# Designing a minibinder for a ferritin-like domain

How can a small protein grip a surface where greasy side chains lie among acids and bases? It has to cover the nonpolar patches while leaving each charge either a partner or access to water. That is the problem this site, on a ferritin-like domain protein from Bythopirellula, poses for a 63-residue minibinder with two helices.

Target: MSQLSLYHLLNQLLGVVGKSFPQYIRYSRPYLPPGSEAISETIEAIVHDQDVLAERIGQLLIDAEAPLRSGEFPMEYTDTHDLSIDYQLKAAIGYQEQDIDSIRGLIEQLQSYPEAKALAEEALGMAKGHLESLQEVVPAGSSAT

Starting binder: SGGFVSPPEFQEAADQYLEDYVRRLVEAKRAGNPLPREEVARILRESREEFERRLEELRRRNQ

The two are predicted to dock like this:
Amino acid sequence: MSQLSLYHLLNQLLGVVGKSFPQYIRYSRPYLPPGSEAISETIEAIVHDQDVLAERIGQLLIDAEAPLRSGEFPMEYTDTHDLSIDYQLKAAIGYQEQDIDSIRGLIEQLQSYPEAKALAEEALGMAKGHLESLQEVVPAGSSAT
Amino acid sequence: SGGFVSPPEFQEAADQYLEDYVRRLVEAKRAGNPLPREEVARILRESREEFERRLEELRRRNQ
């Protein structure tokens, strides 16, 4: 019973970091206009950090001999598919805030599992830093018009 | 230059990405070998590379 809850929570955490909106953008590969290198570098750095966490989550799942079922990418991400990367970046900030809330909820549910809780706390700290990185590359002045 | 992958095609490939990662981990563990951290990292990289290959094929079909 509680072991199944641990497996579900770890798989949810794996989905948050492995099927995030930055992962969606990285892999859907929208056409980028010239001069979008800062956005691309930011997305690549976020995805790299998330992949490192995905490695560590996988280690915990295998050490626990858990059955593994990740979720799907949120279907709402695809609503941005044909939009400009500038619009997608603004959407990414909102989705990042949602992911931060999701990870906080996972931490609350992981109170009985100190090792998994610690990993989720690392994911939270990284997600907050990623939010700041996204906010730094939003072209607020150019996109306001 | 870059191709297009429709949302349903992307979702199908992406569903297999993390499940492939986990499947490879389970297969490696069943072989009775401990999984060092660098092997877990390599397995994730291999799963990611397979995912990227599937997406590239879809993009070429849609060009």

All structures and outcomes here are computed predictions, and none has been checked by experiment. Each design applies its swaps to the best design so far.

## Leu18Phe/Glu19Gln

Is Leu18Phe/Glu19Gln a stronger or weaker binder than the starting design? Stronger, by prediction, and both swaps carry forward.

In the binder's first helix, Leu18 touches target Leu14, Gly18, Lys19 and Ser70. Phenylalanine keeps Leu14 and Ser70 but trades the others for target Leu68 and Arg69. Binder Glu19 only grazes the target, and glutamine makes no lasting contact. The ring may suit the two leucines, though neither swap is tested alone.

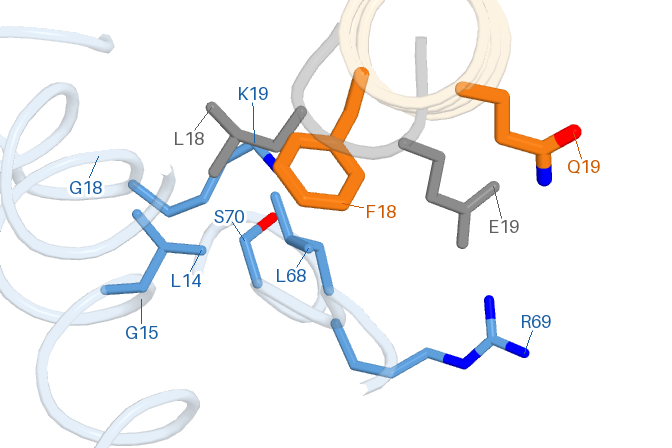
Leu18Phe/Glu19Gln, with old side chains gray, new ones orange and target residues blue, including Leu14, Lys19, Leu68, Arg69 and Ser70. Dashes in these pictures mark polar contacts in a single prediction; some don't hold up in repeat predictions, and the text doesn't count them.

## Phe10Tyr/Arg48Glu

What does Phe10Tyr/Arg48Glu do to binding? It greatly weakens predicted binding, so the swaps are dropped.

Binder Phe10 sits among target Tyr24, Tyr27, Ser28 and Phe73, while Arg48, in the binder's second helix, forms a salt bridge with target Asp51. The variant cannot be placed reliably. A hydroxyl may be costly to bury in that aromatic cluster, and glutamate would probably repel Asp51.

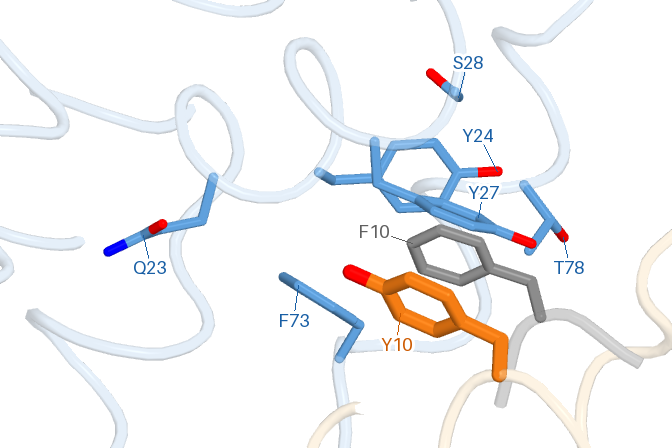
Phe10Tyr among target residues including Tyr24, Tyr27, Ser28 and Phe73.

## Val5Ile/Pro34Lys/Leu44Phe

Would you agree that Val5Ile/Pro34Lys/Leu44Phe binds better than the best design so far? Yes, it is predicted to bind far better, and all three swaps are kept.

Binder Leu44 touches target Glu55, and the larger phenylalanine also reaches Asp51. In the binder's connecting loop, Lys34 rests against target Asp63, which proline only brushes. Binder position 5 has no steady contact either way, while binder Lys29 gains a salt bridge to target Glu65. Broader packing and positive charge near acids may both help.

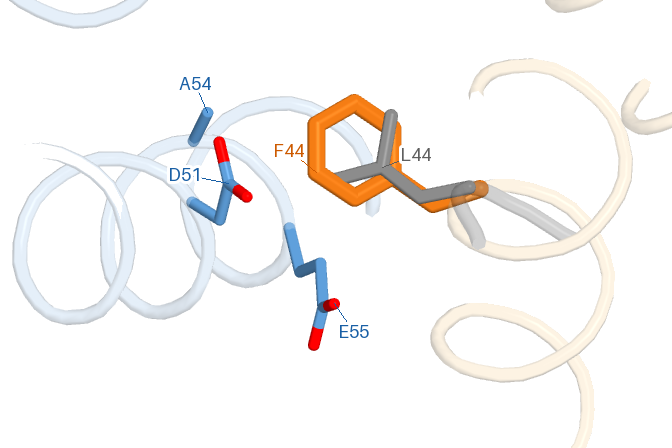
Leu44Phe beside target Asp51, Ala54 and Glu55.

## Leu25Ala/Arg48Ala

If I introduce Leu25Ala/Arg48Ala, does binding go down? Yes, predicted binding drops steeply, and neither swap stays.

Binder Leu25 lies against target Ile62. Binder Arg48 pairs with target Asp51 and touches Tyr27, despite the target's positive Arg26 nearby. No dependable pose emerges, but alanine is presumably too short to replace either the hydrophobic contact or the salt bridge.

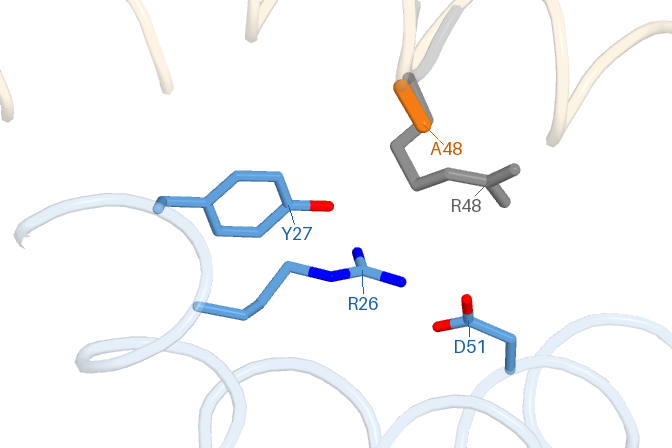
Arg48Ala, laid onto the earlier design's pose, with target Arg26, Tyr27 and Asp51.

## Tyr17Phe/Phe44Leu

Does Tyr17Phe/Phe44Leu make a stronger or weaker binder than the best design so far? Much weaker, in the model, so it is set aside.

Binder Tyr17 skims target Tyr27, whereas phenylalanine finds no steady partner. Leucine at binder position 44 keeps target Asp51 but loses Glu55, and binder Lys29 lets go of target Asp63 and Glu65. This supports a role for the Phe44 ring, although the missing tyrosine hydroxyl could also matter.

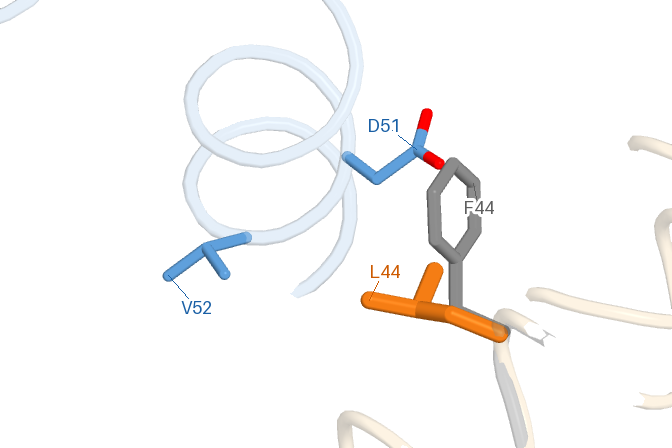
Phe44Leu near target Asp51 and Val52, with the old binder laid onto the new pose.

## Lys29Glu/Arg30Glu

How does Lys29Glu/Arg30Glu affect binding? It sharply weakens computed binding and is discarded.

Binder Lys29 touches target Ile62 and Asp63 and bridges to Glu65, while binder Arg30 has no lasting contact. The variant's placement is uncertain, but replacing two positive charges with negative ones beside this acidic patch plausibly turns attraction into repulsion.

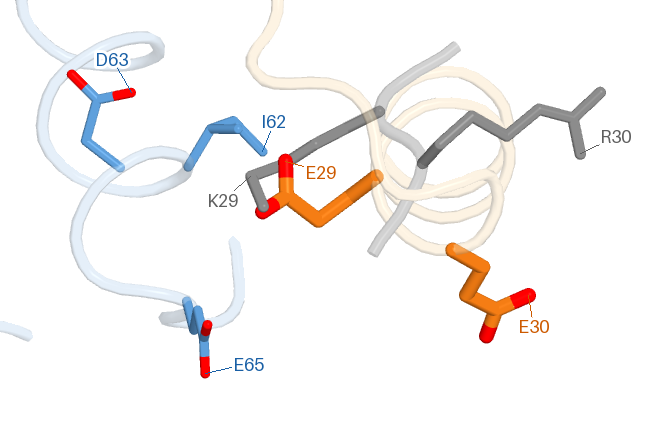
Lys29Glu/Arg30Glu with target Ile62, Asp63 and Glu65.

## Leu35Glu/Phe44Tyr

Is it fair to call Leu35Glu/Phe44Tyr a better binder than the best design so far? No, it is predicted to bind far worse and is not kept.

The binder adopts another pose. The backbone hydrogen bond from its loop residue Leu35 to target Gln59 disappears, and its position 44 leaves target Asp51 and Glu55 for Arg26. Either the loop's new charge or the ring's added hydroxyl could disfavor the original arrangement.

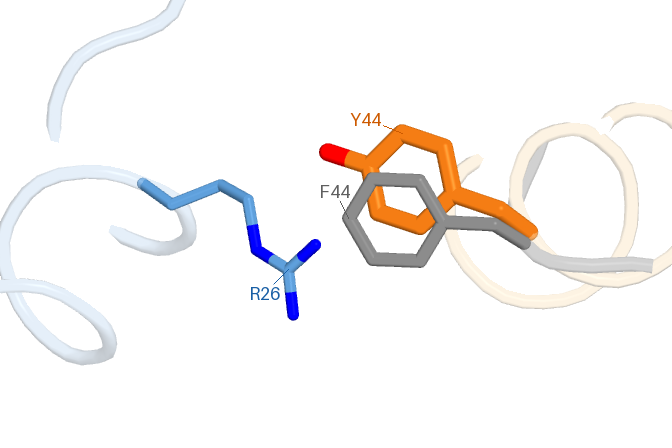
Phe44Tyr beside target Arg26, with the old binder laid onto the new pose.

## Leu35Asp/Arg59Ile

If I make Leu35Asp/Arg59Ile, does binding fall? Yes, modelled binding falls a long way, and both swaps are dropped.

An acid at binder position 35 again accompanies a changed pose and loss of the bond to target Gln59. Binder Arg59 hydrogen-bonds to the backbone of target Tyr27 and touches Pro30. Isoleucine, whose side chain cannot donate that bond, holds neither contact. Losing two separate attachments may explain the shift.

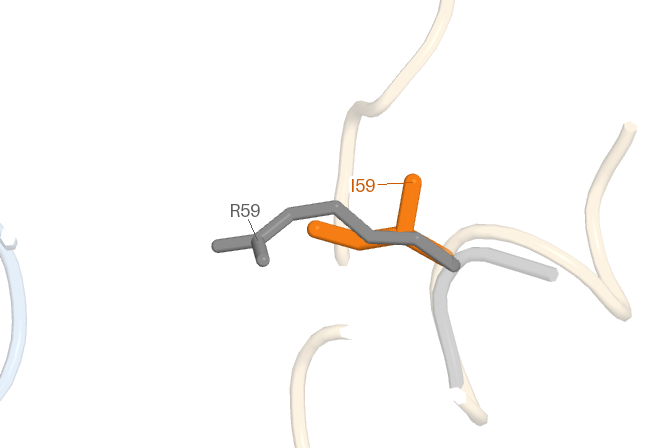
Arg59Ile, with the old binder laid onto the new pose and no target residue close enough to draw.

## Phe18Leu/Tyr21Trp

Is Phe18Leu/Tyr21Trp stronger or weaker than the best design so far? Its predicted binding is far weaker, so it goes no further.

Binder Phe18 contacts target Leu14, Leu68, Arg69 and Ser70, but leucine merely brushes Lys19, Ser70 and Gly71. At binder position 21, tyrosine grazes target Leu68, while tryptophan reaches Leu14. Binder Lys29 also loses its salt bridge. The bulky indole may change how the helix sits, though its effect is not isolated.

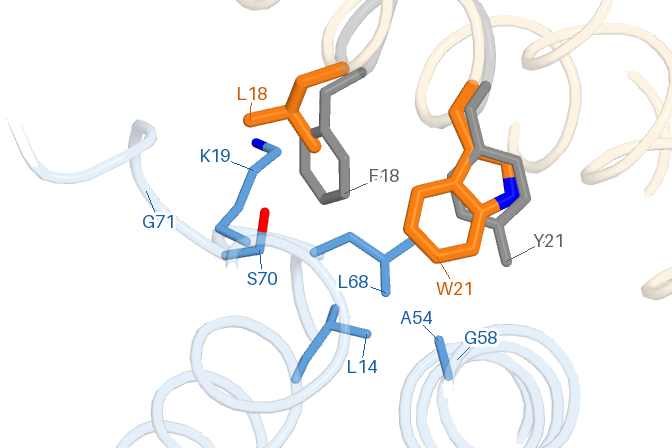
Phe18Leu/Tyr21Trp with target residues including Leu14, Lys19, Leu68 and Ser70.

## Pro7Glu/Arg48Leu

What happens to binding with Pro7Glu/Arg48Leu? It is predicted to weaken, and the swaps are left behind.

Binder Pro7 rests on target Thr78 and His81, whereas glutamate only skims Met75 and Thr78 in an altered pose. Leucine at binder position 48 loses arginine's contacts with target Asp51 and Tyr27. Acidic, small and hydrophobic replacements have now all accompanied losses, suggesting that arginine's salt bridge matters.

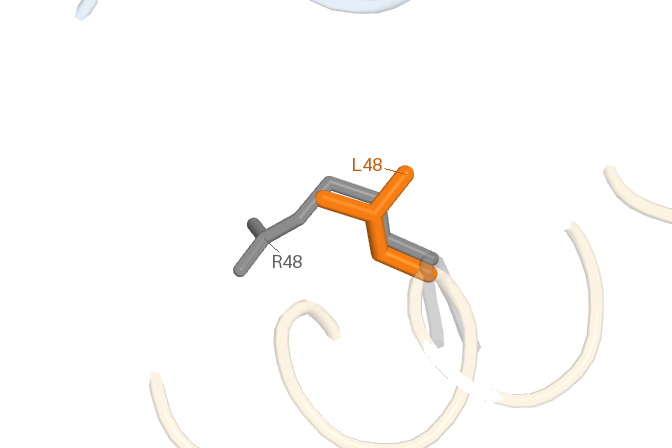
Arg48Leu, with the old binder laid onto the new pose and no target residue near enough to show.

## Lys29Asp/Arg37Ser

Would you agree that Lys29Asp/Arg37Ser improves on the best design so far? No, its computed binding is far worse, and it is rejected.

Binder Arg37 lies against target Arg56, so serine could relieve repulsion at the cost of packing. Aspartate at binder position 29, however, puts an acid where lysine meets target Asp63 and Glu65. With no trustworthy pose, a charge clash is only an inference, but it matches the glutamate result.

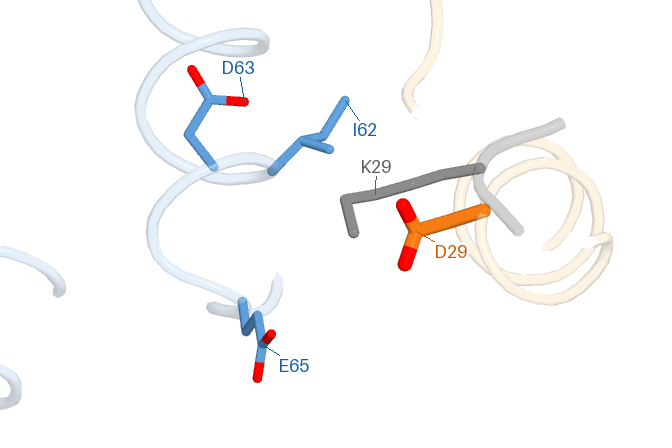
Lys29Asp with target Ile62, Asp63 and Glu65.

## Tyr21His/Lys34Thr

Does binding go down if I introduce Tyr21His/Lys34Thr? Yes, it drops in the prediction, so neither swap is retained.

Histidine loses binder Tyr21's faint contact with target Leu68, and threonine loses binder Lys34's contact with target Asp63. Binder Lys29 also leaves Asp63, and binder Phe18 slips off target Leu14 and Arg69. The cost may be spread over several such changes.

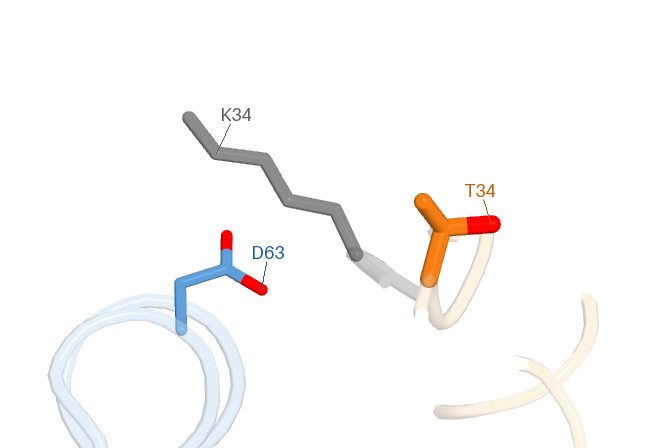
Lys34Thr beside target Asp63.

## Gln11Tyr/Ala14Val/Arg59Leu

Does Gln11Tyr/Ala14Val/Arg59Leu bind more strongly or more weakly than the best design so far? Far more weakly, by prediction, and it is dropped.

Binder Gln11 and Arg59 hydrogen-bond to the target backbone at Phe73 and Tyr27, respectively, and binder Ala14 sits against Phe73. The variant has no reliable pose. Both bonds are probably lost, and branched valine may crowd Phe73, but these effects cannot be separated.

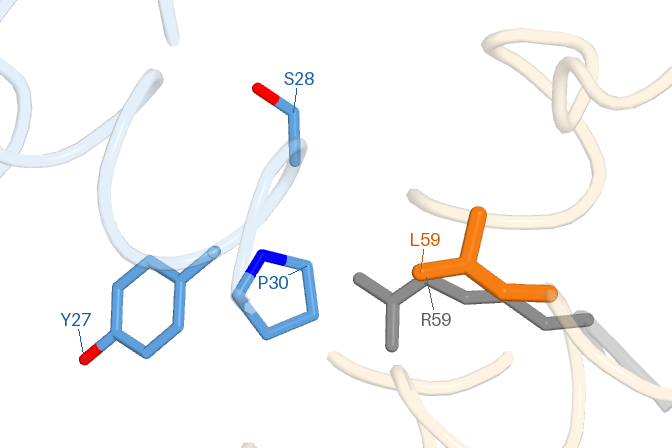
Arg59Leu, laid onto the earlier design's pose, with target Tyr27, Ser28 and Pro30.

## Phe10Ile/Glu52Phe

What does Phe10Ile/Glu52Phe do to binding? It weakens modelled binding severely and is not carried forward.

Isoleucine at binder position 10 keeps target Tyr24 and Tyr27 but exchanges Phe73 for Ser28. Phenylalanine at binder position 52 keeps target Tyr27 and adds Arg26, while binder Arg59 loses its bond to Tyr27. A branched side chain may fill the aromatic cluster less well than a flat ring.

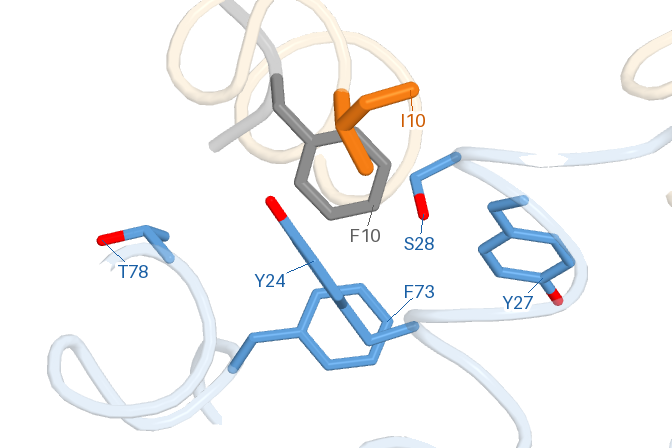
Phe10Ile among target Tyr24, Tyr27, Ser28, Phe73 and Thr78.

## Phe4His/Phe18Ser

Is it fair to say that Phe4His/Phe18Ser beats the best design so far? Yes, it is predicted to bind better, and both swaps carry forward.

Near the binder's N-terminus, histidine touches target His81, as phenylalanine does. Binder Ser18 gives up the ring's packing but hydrogen-bonds to target Lys19, while binder Tyr21 settles against target Leu68 and binder Phe44 reaches target Gly58. A polar bond and repacking can apparently replace bulk, although histidine may share the credit.

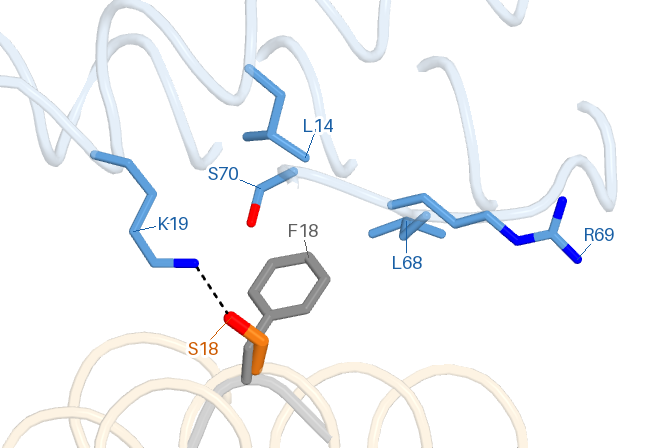
Phe18Ser with target Leu14, Lys19, Leu68, Arg69 and Ser70.

## Lys29Val/Leu35Ala

If I introduce Lys29Val/Leu35Ala, does binding decline? Yes, it is expected to decline, so the swaps are discarded.

Binder Lys29 and Leu35 both touch target Ile62, with lysine also reaching target Glu65 and leucine's backbone bonding to target Gln59. In the new pose, valine meets target Glu55 and alanine has no steady partner. Alanine retains the backbone groups, so leucine's side chain may help position the loop.

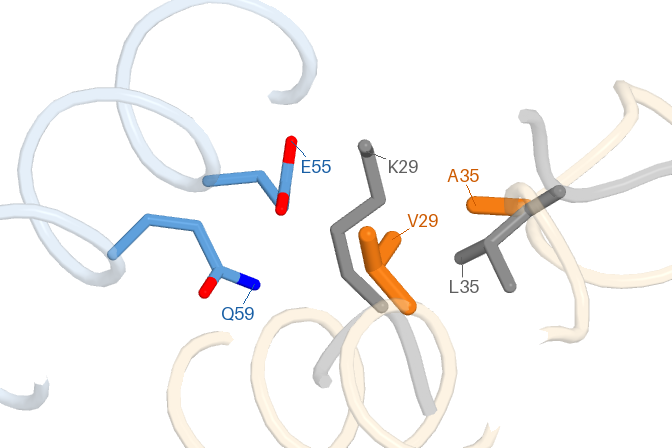
Lys29Val/Leu35Ala near target Glu55 and Gln59, with the old binder laid onto the new pose.

## Phe10Ile/Glu52Leu

Is Phe10Ile/Glu52Leu a stronger or weaker binder than the best design so far? Weaker, in the model, and it is not adopted.

This time binder Ile10 keeps target Tyr24, Tyr27 and Phe73 and adds Ser28. Binder Leu52 keeps target Tyr27 and adds Arg26. Binder His4 leaves target His81, but binder Ile5 gains a backbone bond to it. These contacts do not readily explain the loss.

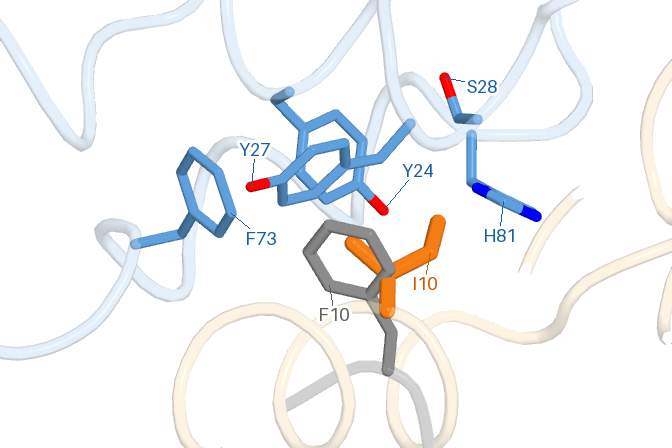
Phe10Ile with target Tyr24, Tyr27, Ser28, Phe73 and His81.

## Tyr21Glu/Leu35Ser/Glu52Leu

How does Tyr21Glu/Leu35Ser/Glu52Leu change binding? It greatly weakens predicted binding, and none of the swaps stays.

Binder position 21 trades packing against target Leu68 for a hydrogen bond to Ser70. Binder Ser35 only brushes leucine's partners, target Gln59 and Ile62, while binder Leu52 still touches target Tyr27. Binder Gln11 and Ser18 lose their bonds to target Phe73 and Lys19. The new polar contacts seem not to repay these losses.

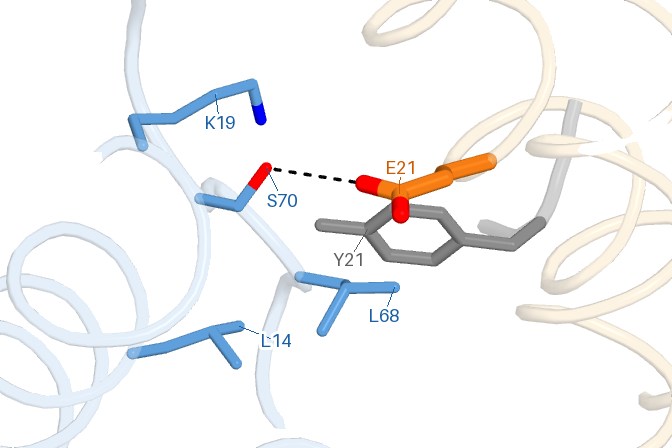
Tyr21Glu with target Leu14, Lys19, Leu68 and Ser70.

## What this target wants from a binder

The best design overall carries Phe4His/Val5Ile/Leu18Ser/Glu19Gln/Pro34Lys/Leu44Phe. Its interface is confidently modelled, and it is predicted to bind far better than the start.

Final binder: SGGHISPPEFQEAADQYSQDYVRRLVEAKRAGNKLPREEVARIFRESREEFERRLEELRRRNQ

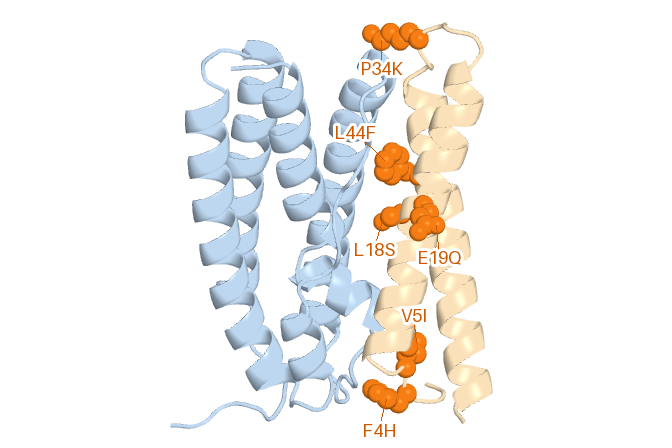
The whole final complex, with the target pale blue, the binder pale orange and side chains that differ from the start as orange spheres.

Because the swaps always come in groups, preferences at single positions are inferences. For packing, the predictions favor binder Phe10 among target Tyr24, Tyr27 and Phe73, and binder Phe44 against target Glu55 and Gly58. They also favor binder Leu25 and Leu35 around target Ile62, and binder Tyr21 beside target Leu68.

Among polar contacts, they favor long, positive side chains facing acids: binder Lys29, Lys34 and Arg48 near target Glu65, Asp63 and Asp51, respectively. Binder Gln11 and Arg59 supply hydrogen bonds to the target backbone, and binder position 18 can be small, with serine bonding to target Lys19.

The predictions disfavor acids at binder positions 29, 35 and 48, shorter side chains around target Ile62, and replacing Phe10 or Phe44 of the binder with tyrosine or a branched aliphatic residue.